# Tuning a nanobody against a DUF2218 protein

The target is a DUF2218 domain-containing protein from Gammaproteobacteria. Its binding site consists mostly of strands and loops, and the binder is a 120-residue nanobody.

Target sequence: MSSQFQALYQSQATLHSEHVVKYLVTLCRHFARKVPATWDETQGQIEFPVGVTTLTVCEKNQTLTFVCQGDREQNVAAQRAVIDSHIDMFSRRESIALEWQATSLA

Starting nanobody: QVQLVESGGGVVQPGRSLRLSCAASGFIGRTYMMGWYRQAPGKQRELVASIYISWGVINYADSVKGRFTISRDNSKNTMYLQMNSLKPEDTAVYYCAKTVAGKFEVRSYWGQGTQVTVSS

This is the structural model for those sequences.
Amino acid sequence: MSSQFQALYQSQATLHSEHVVKYLVTLCRHFARKVPATWDETQGQIEFPVGVTTLTVCEKNQTLTFVCQGDREQNVAAQRAVIDSHIDMFSRRESIALEWQATSLA
Amino acid sequence: QVQLVESGGGVVQPGRSLRLSCAASGFIGRTYMMGWYRQAPGKQRELVASIYISWGVINYADSVKGRFTISRDNSKNTMYLQMNSLKPEDTAVYYCAKTVAGKFEVRSYWGQGTQVTVSS
Repeated sequence: MSSQFQALYQSQATLHSEHVVKYLVTLCRHFARKVPATWDETQGQIEFPVGVTTLTVCEKNQTLTFVCQGDREQNVAAQRAVIDSHIDMFSRRESIALEWQATSLA
Repeated sequence: QVQLVESGGGVVQPGRSLRLSCAASGFIGRTYMMGWYRQAPGKQRELVASIYISWGVINYADSVKGRFTISRDNSKNTMYLQMNSLKPEDTAVYYCAKTVAGKFEVRSYWGQGTQVTVSS
């Protein structure tokens, strides 16, 4: 009864691209230079000082989903800002702007 | 089974102190964050204090800074919240929380809560 799985604060965005596997791998490899990160071609996890961002590819739908999680709203927002700035760097062949869902307590 | 059990709540007069404990058991995986949250009637749950384990970062809500101290005893798998100079505004149910990082998965767990009432 005292053990219930749920995220604290989170915000999610999904992008569609035929290049989603490349974006996942490139982003995770880049961040691994500075912070703990693990990934394969379908999933990724980046441990920032302010929270954790997970990345998930769905190959069927050609989607990449980001979930930023943190202990409070401003720390979720900080992760969103970092992701937004880096997705531009690696998606120059496409015009991508992530549309983040409002931060919620899940 | 995974459990977080809070204890140490009660009714106290303003200016007094309480120490909350959170005993953890049954967890598998790496603890990423531990924290205390509180919820007063009719209000949203809010962060009181947190520890990001890997980074060694401790955060406090502005309303409790300087009065509350979060700490851990790893040998007992227990987290504490020392609450000094309690005010009526601190009245709430206090929950401990723990975030465990697995492979590509982040899970958060809550205790059942312990009531703290500060009243004259």

Numbering runs sequentially along each chain, without an antibody scheme. The target's site combines acidic Glu47 and Asp71 with nonpolar Leu8, Pro49, Val50 and Val52. All structures here are predicted, and the binding outcomes are computed from their interfaces rather than measured.

Each step makes substitutions in the baseline, the best nanobody so far, and they carry forward only if the variant becomes the new baseline.

## 1. F104Q+S108N

In the binder's CDR3 loop, Phe104 rests against target Thr38, Trp39, Asp40, Gln43 and Gly44, while Ser108 hydrogen-bonds to the target's Gln6 backbone and touches its Leu8. With F104Q+S108N, the binder ends up with weaker predicted binding. The variant cannot be placed reliably, and neither substitution can be blamed alone.

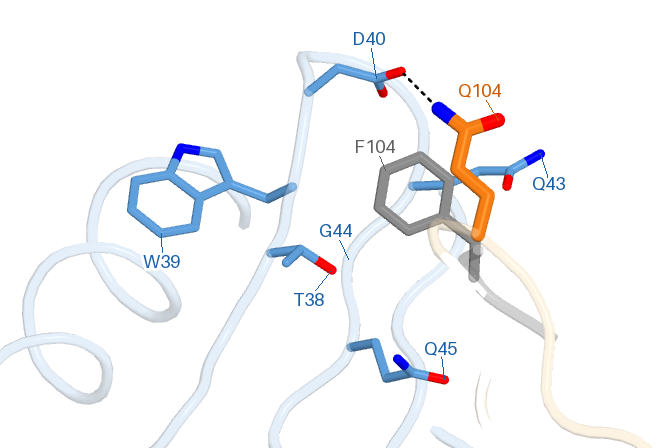
F104Q beside target Thr38, Trp39 and Gln43, with the old side chain gray, the new one orange and target residues blue. Dashes in these pictures mark polar contacts in a single prediction; the text counts only contacts that most of the models share.

## 2. S50H+W55M+F104N

Phe104 changes along with two CDR2 residues: Ser50, which hydrogen-bonds to target Asp71, and Trp55, which covers target Val35, Pro36, Phe48 and Pro49. The model suggests that this leaves affinity far lower than before. No dependable pose emerges, perhaps because three contact areas are disturbed at once.

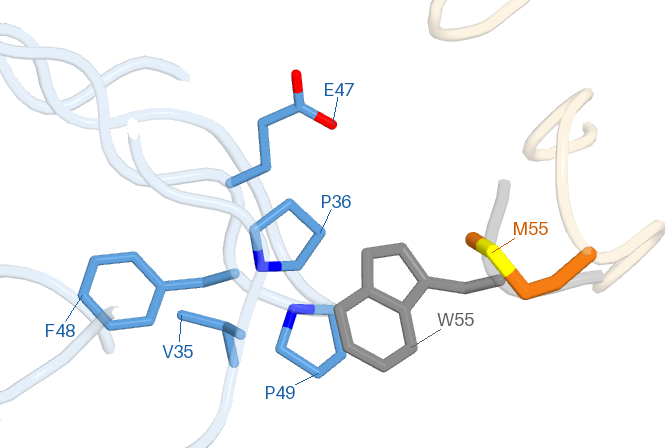
W55M, overlaid on the baseline pose, near target Val35, Pro36, Phe48 and Pro49.

## 3. G102S+S108W

Binder Gly102 grazes target Gln45, and Ser108 lies against target Gln6 and Leu8. The prediction is a looser binder than the baseline. Both substitutions add bulk, but with the pose uncertain, crowding is only a guess.

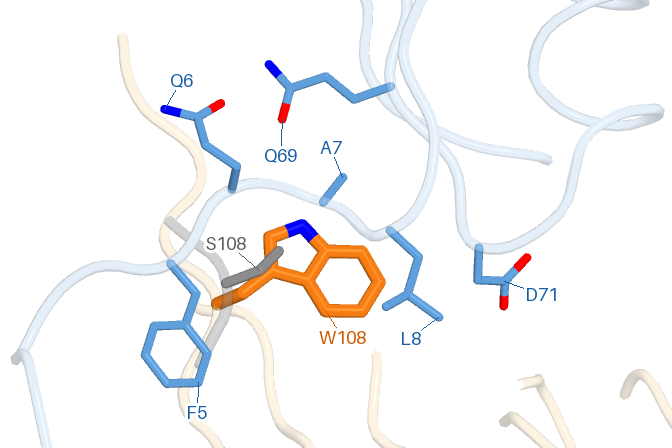
S108W near target Gln6, Ala7 and Leu8.

## 4. A101L

Ala101 in CDR3 only just reaches target Gln45 and Glu47. All told, the A101L variant is predicted to bind more strongly, and it becomes the baseline. Leucine settles against target Glu47 and Val52, probably filling space that alanine leaves empty. The backbone of binder Lys103 also gains a hydrogen bond to target Thr38.

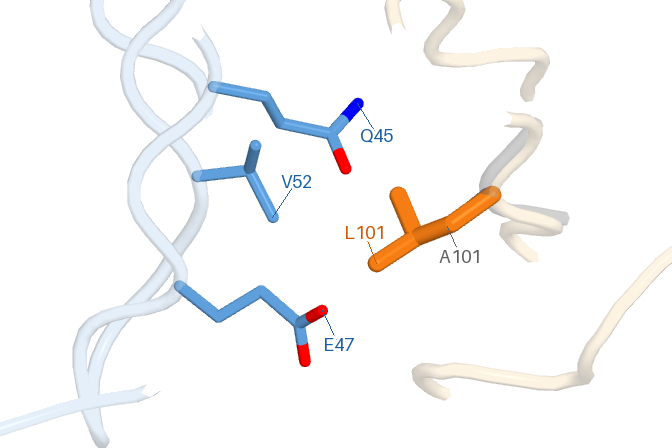
A101L beside target Gln45, Glu47 and Val52.

## 5. R30H+R107W

Arg30 in CDR1 forms a salt bridge with target Glu47, while Arg107 in CDR3 has no stable contact in this baseline. R30H+R107W is expected to leave binding about as is. His30 hydrogen-bonds to target Glu47, which may compensate for the lost bridge, and Trp107 merely brushes target Gln4.

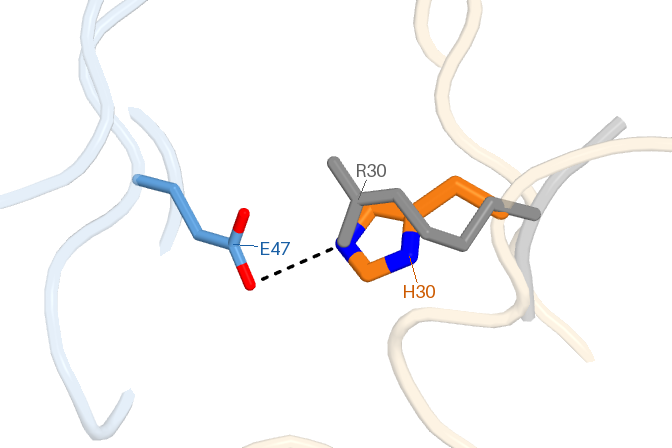
R30H beside target Glu47.

## 6. K103R+S108N

The backbone of binder Lys103 bonds to target Thr38, and Ser108 now sits against target Gln6 and Ala7. One would expect this variant to bind about as tightly as the baseline. Arg103 skims target Trp39 and Asp40, while Asn108 touches target Gln6 and hydrogen-bonds to its backbone. Both substitutions keep similar chemistry, which may explain the tolerance.

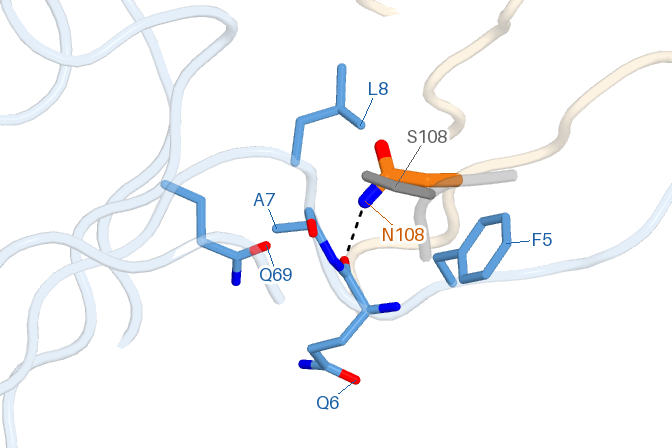
S108N near target Gln6, Ala7 and Leu8.

## 7. S50D+L101E+S108V

Binder Ser50 bonds to target Asp71, Leu101 meets target Glu47 and Val52, and Ser108 meets target Gln6 and Ala7. With these three replaced, the binder ends up binding far worse in the prediction. There is no trustworthy pose, but repulsion is plausible, since two new carboxylates occupy positions that faced acidic target residues.

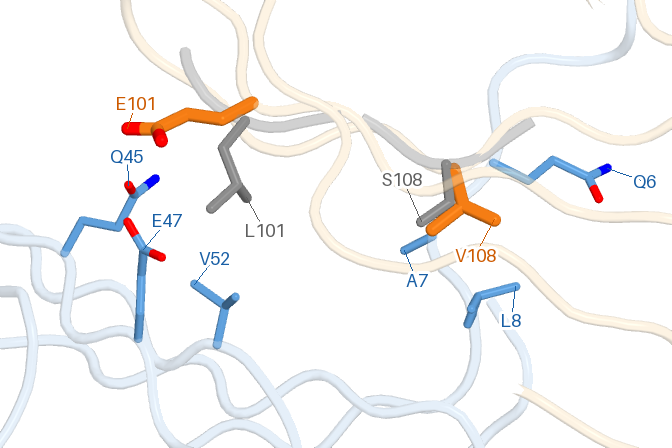
S108V and L101E, overlaid on the baseline pose, near target Gln6, Ala7, Glu47 and Val52.

## 8. Y32F+S54R

Tyr32 in CDR1 contacts target Glu47, Gly51 and Val52 and hydrogen-bonds to the target backbone at Phe48 and Gly51. Ser54 in CDR2 has no lasting contact. The model suggests that Y32F+S54R raises affinity, making this the baseline.

Phe32 gives up the hydrogen bonds but stays against target Glu47 and Gly51. Arg54 reaches target Pro36 and forms a salt bridge with target Glu47. That charge pair is a likely contributor, although the two substitutions are not tested separately.

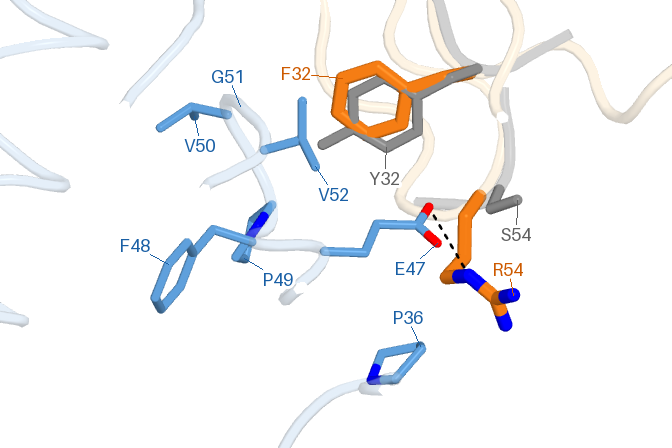
Y32F and S54R near target Pro36, Glu47 and Gly51.

## 9. Y52L+R54H+V106Y

Tyr52 in CDR2 both packs against and hydrogen-bonds to target Val50 and Asp71. Binder Arg54 pairs with target Glu47, and Val106 in CDR3 touches target Val52 and Gln69. The variant is predicted to be a far looser binder than the baseline.

Leu52 retains only target Val50, His54 scarcely reaches target Pro36, and Tyr106 retains only target Gln69. Binder Phe32 also loses target Glu47, and binder Glu105 loses its backbone bond to target Gln45. These losses probably add up.

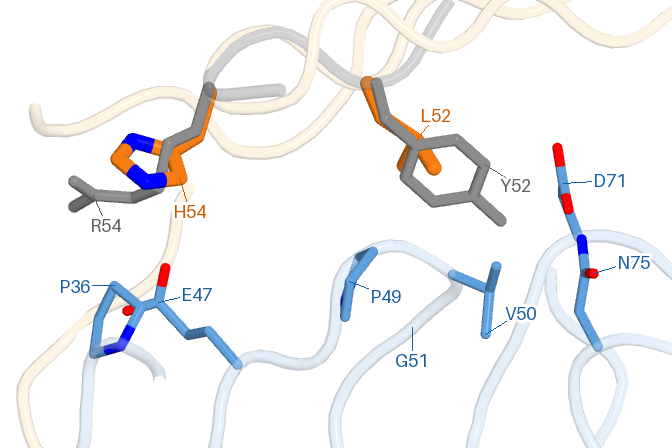
Y52L and R54H near target Pro36, Glu47, Val50 and Asp71.

## 10. T99V

Thr99 in CDR3 makes glancing contact with target Leu8. All told, the T99V variant binds more strongly in the model and becomes the baseline. Valine packs against that leucine, and binder Ser108 gains a hydrogen bond to the target's Ala7 backbone. Exchanging a hydroxyl for a methyl preserves size and probably suits the nonpolar neighbor better.

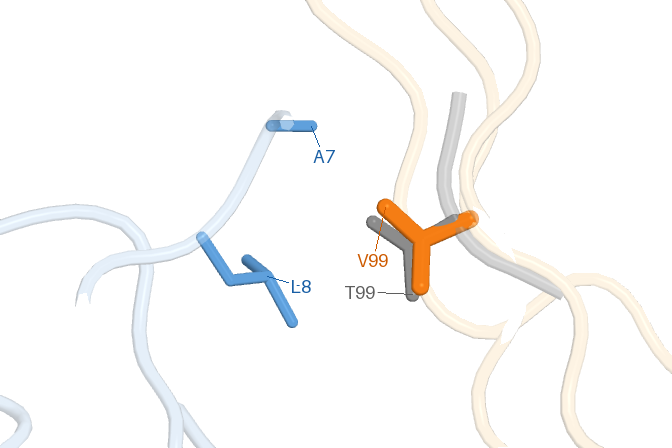
T99V beside target Ala7 and Leu8.

## 11. F104N

Binder Phe104 still spans target Thr38, Trp39, Asp40, Gln43 and Gly44. F104N is expected to weaken binding. Asparagine keeps only target Gln43, and the flanking binder residues Lys103 and Glu105 lose their backbone bonds to target Thr38 and Gln45. The ring appears both to cover the patch and to position the loop.

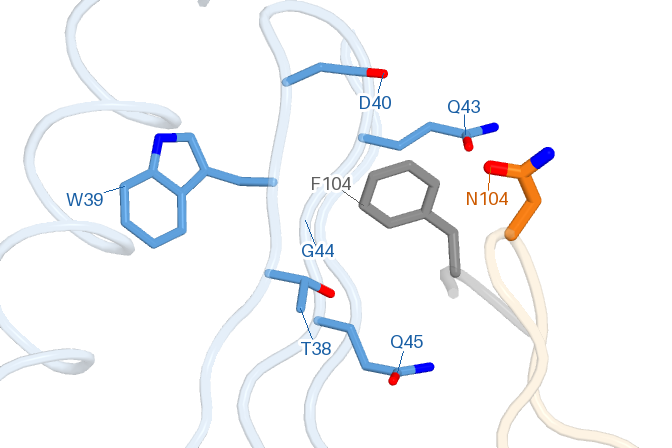
F104N near target Thr38, Trp39, Gln43 and Gln45.

## 12. W55S+K103R+E105T

Binder Trp55 covers target Val35, Pro36 and Glu47 through Pro49, while the Lys103 and Glu105 backbones bond to target Thr38 and Gln45. With this combination, the binder ends up with better predicted binding and becomes the baseline.

Ser55 touches target Pro49 and hydrogen-bonds to its backbone. Binder Arg103 and Thr105 preserve the backbone bonds, with Arg103 adding packing against target Thr38. Binder Arg54 gains a bond to the target's Glu47 backbone, possibly because a smaller neighbor gives it room, but no single substitution can take the credit.

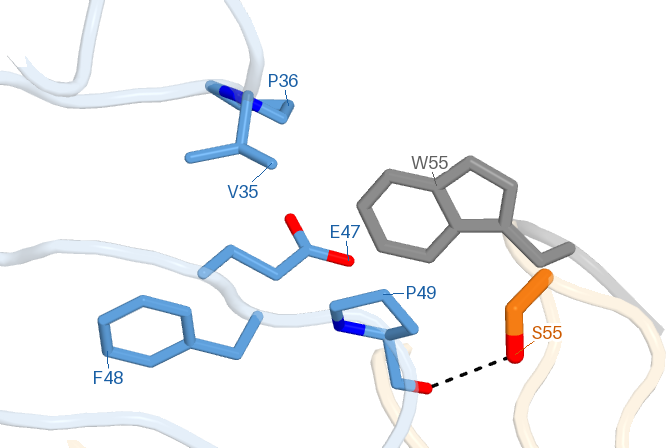
W55S near target Pro36, Glu47 and Pro49.

## 13. M33R+R54T+R103K

Met33 in CDR1 lies against target Leu8, binder Arg54 engages target Pro36 and Glu47, and Arg103 meets target Thr38. The model suggests that these substitutions lower affinity. Arg33 forms a salt bridge with target Asp71, but binder Asn59 loses its hydrogen bond to that residue. Thr54 keeps just a hydrogen bond to target Glu47, and Lys103 just the backbone bond to target Thr38. The new bridge apparently cannot repay these losses.

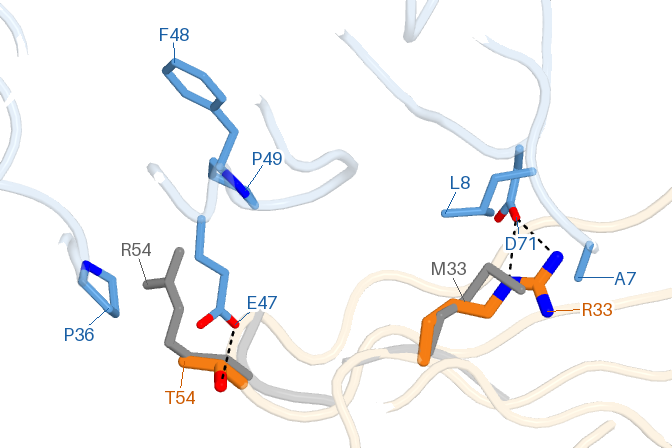
R54T and M33R near target Leu8, Pro36, Glu47 and Asp71.

## 14. F104P

Proline replaces binder Phe104 on the patch around target Trp39 and Gln43. The computed result is a looser binder than the baseline. Pro104 touches only target Gln43, and both flanking backbone bonds disappear. Asparagine behaves the same way, which points to the missing ring more than to proline's rigidity.

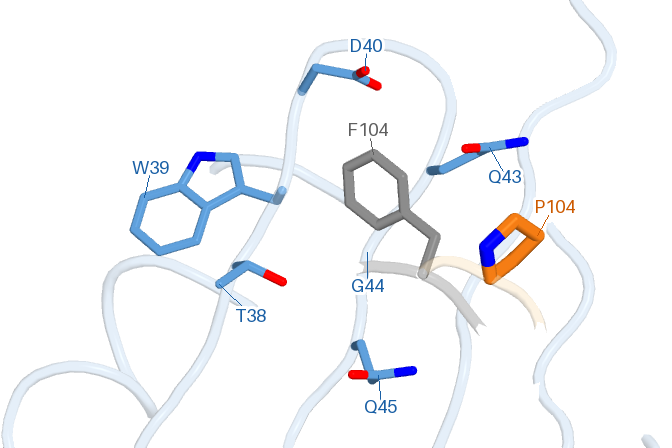
F104P near target Thr38, Trp39, Gln43 and Gln45.

## 15. V57Y

Val57 in CDR2 rests on target Val50. All told, the V57Y variant shows little difference in predicted binding. Tyrosine contacts target Pro49 as well as Val50, so a wider footprint does not necessarily bring a gain.

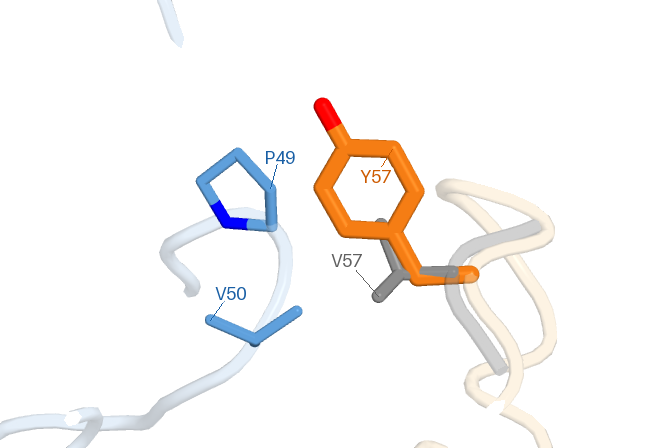
V57Y beside target Pro49 and Val50.

## 16. T105N

Binder Thr105 hydrogen-bonds through its backbone to target Gln45. T105N is expected to leave binding much as it is. Asparagine keeps that bond, presumably because the side chain takes no part in it.

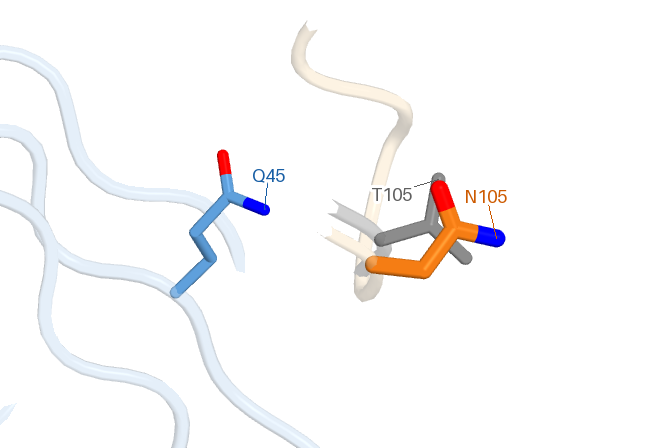
T105N beside target Gln45.

## 17. Y52F

Binder Tyr52 combines packing and hydrogen bonds at target Val50 and Asp71. One would expect the Y52F variant to bind about as tightly as the baseline. Phenylalanine loses the hydrogen bonds but packs against both residues, suggesting that the ring matters more than the hydroxyl.

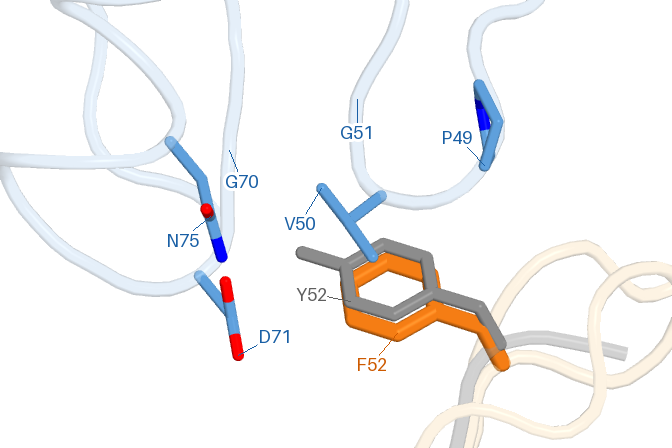
Y52F near target Val50 and Asp71.

## 18. I28T

Ile28 in CDR1 makes no persistent contact with the target. With I28T, predicted binding ends up about where it was. Threonine makes none either, as fits a position outside the interface.

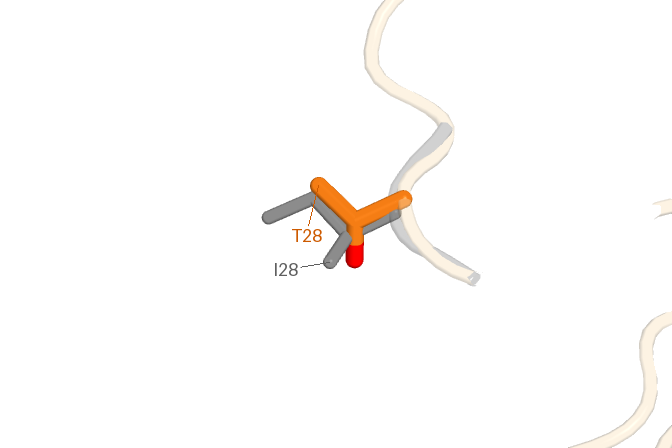
I28T, with no target residue close enough to be drawn.

## What the target wants from a binder

The best design is the baseline from step 12, carrying Y32F+S54R+W55S+T99V+A101L+K103R+E105T. It is predicted to bind far better than the starting nanobody, and its interface is modelled with confidence.

Final nanobody: QVQLVESGGGVVQPGRSLRLSCAASGFIGRTFMMGWYRQAPGKQRELVASIYIRSGVINYADSVKGRFTISRDNSKNTMYLQMNSLKPEDTAVYYCAKVVLGRFTVRSYWGQGTQVTVSS

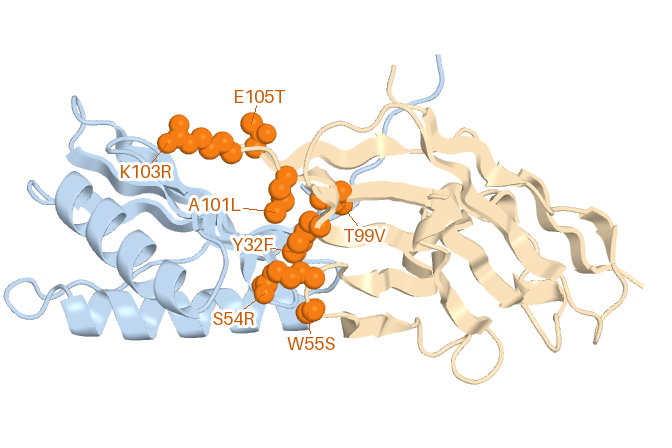
The final complex, with the target pale blue, the binder pale orange and side chains that differ from the start as orange spheres.

The predictions favor nonpolar packing from CDR3: Val99 against target Leu8, Leu101 against target Glu47 and Val52, and the Phe104 ring across the patch around target Trp39. Binder position 105 works through its backbone and accepts either threonine or asparagine.

Around target Glu47, the favored design places two arginines, at binder positions 30 and 54, although a variant with histidine at 30 fares about as well. Binder positions 32 and 52 suit aromatic rings, with the hydroxyl apparently optional. Serine serves at position 50, facing target Asp71, and at 55, facing target Pro49.

The clearest thing to avoid is losing the ring at binder position 104. Steps with several substitutions argue, less directly, against acidic residues at 50 and 101, shorter replacements for Arg54, and leucine in place of the ring at 52.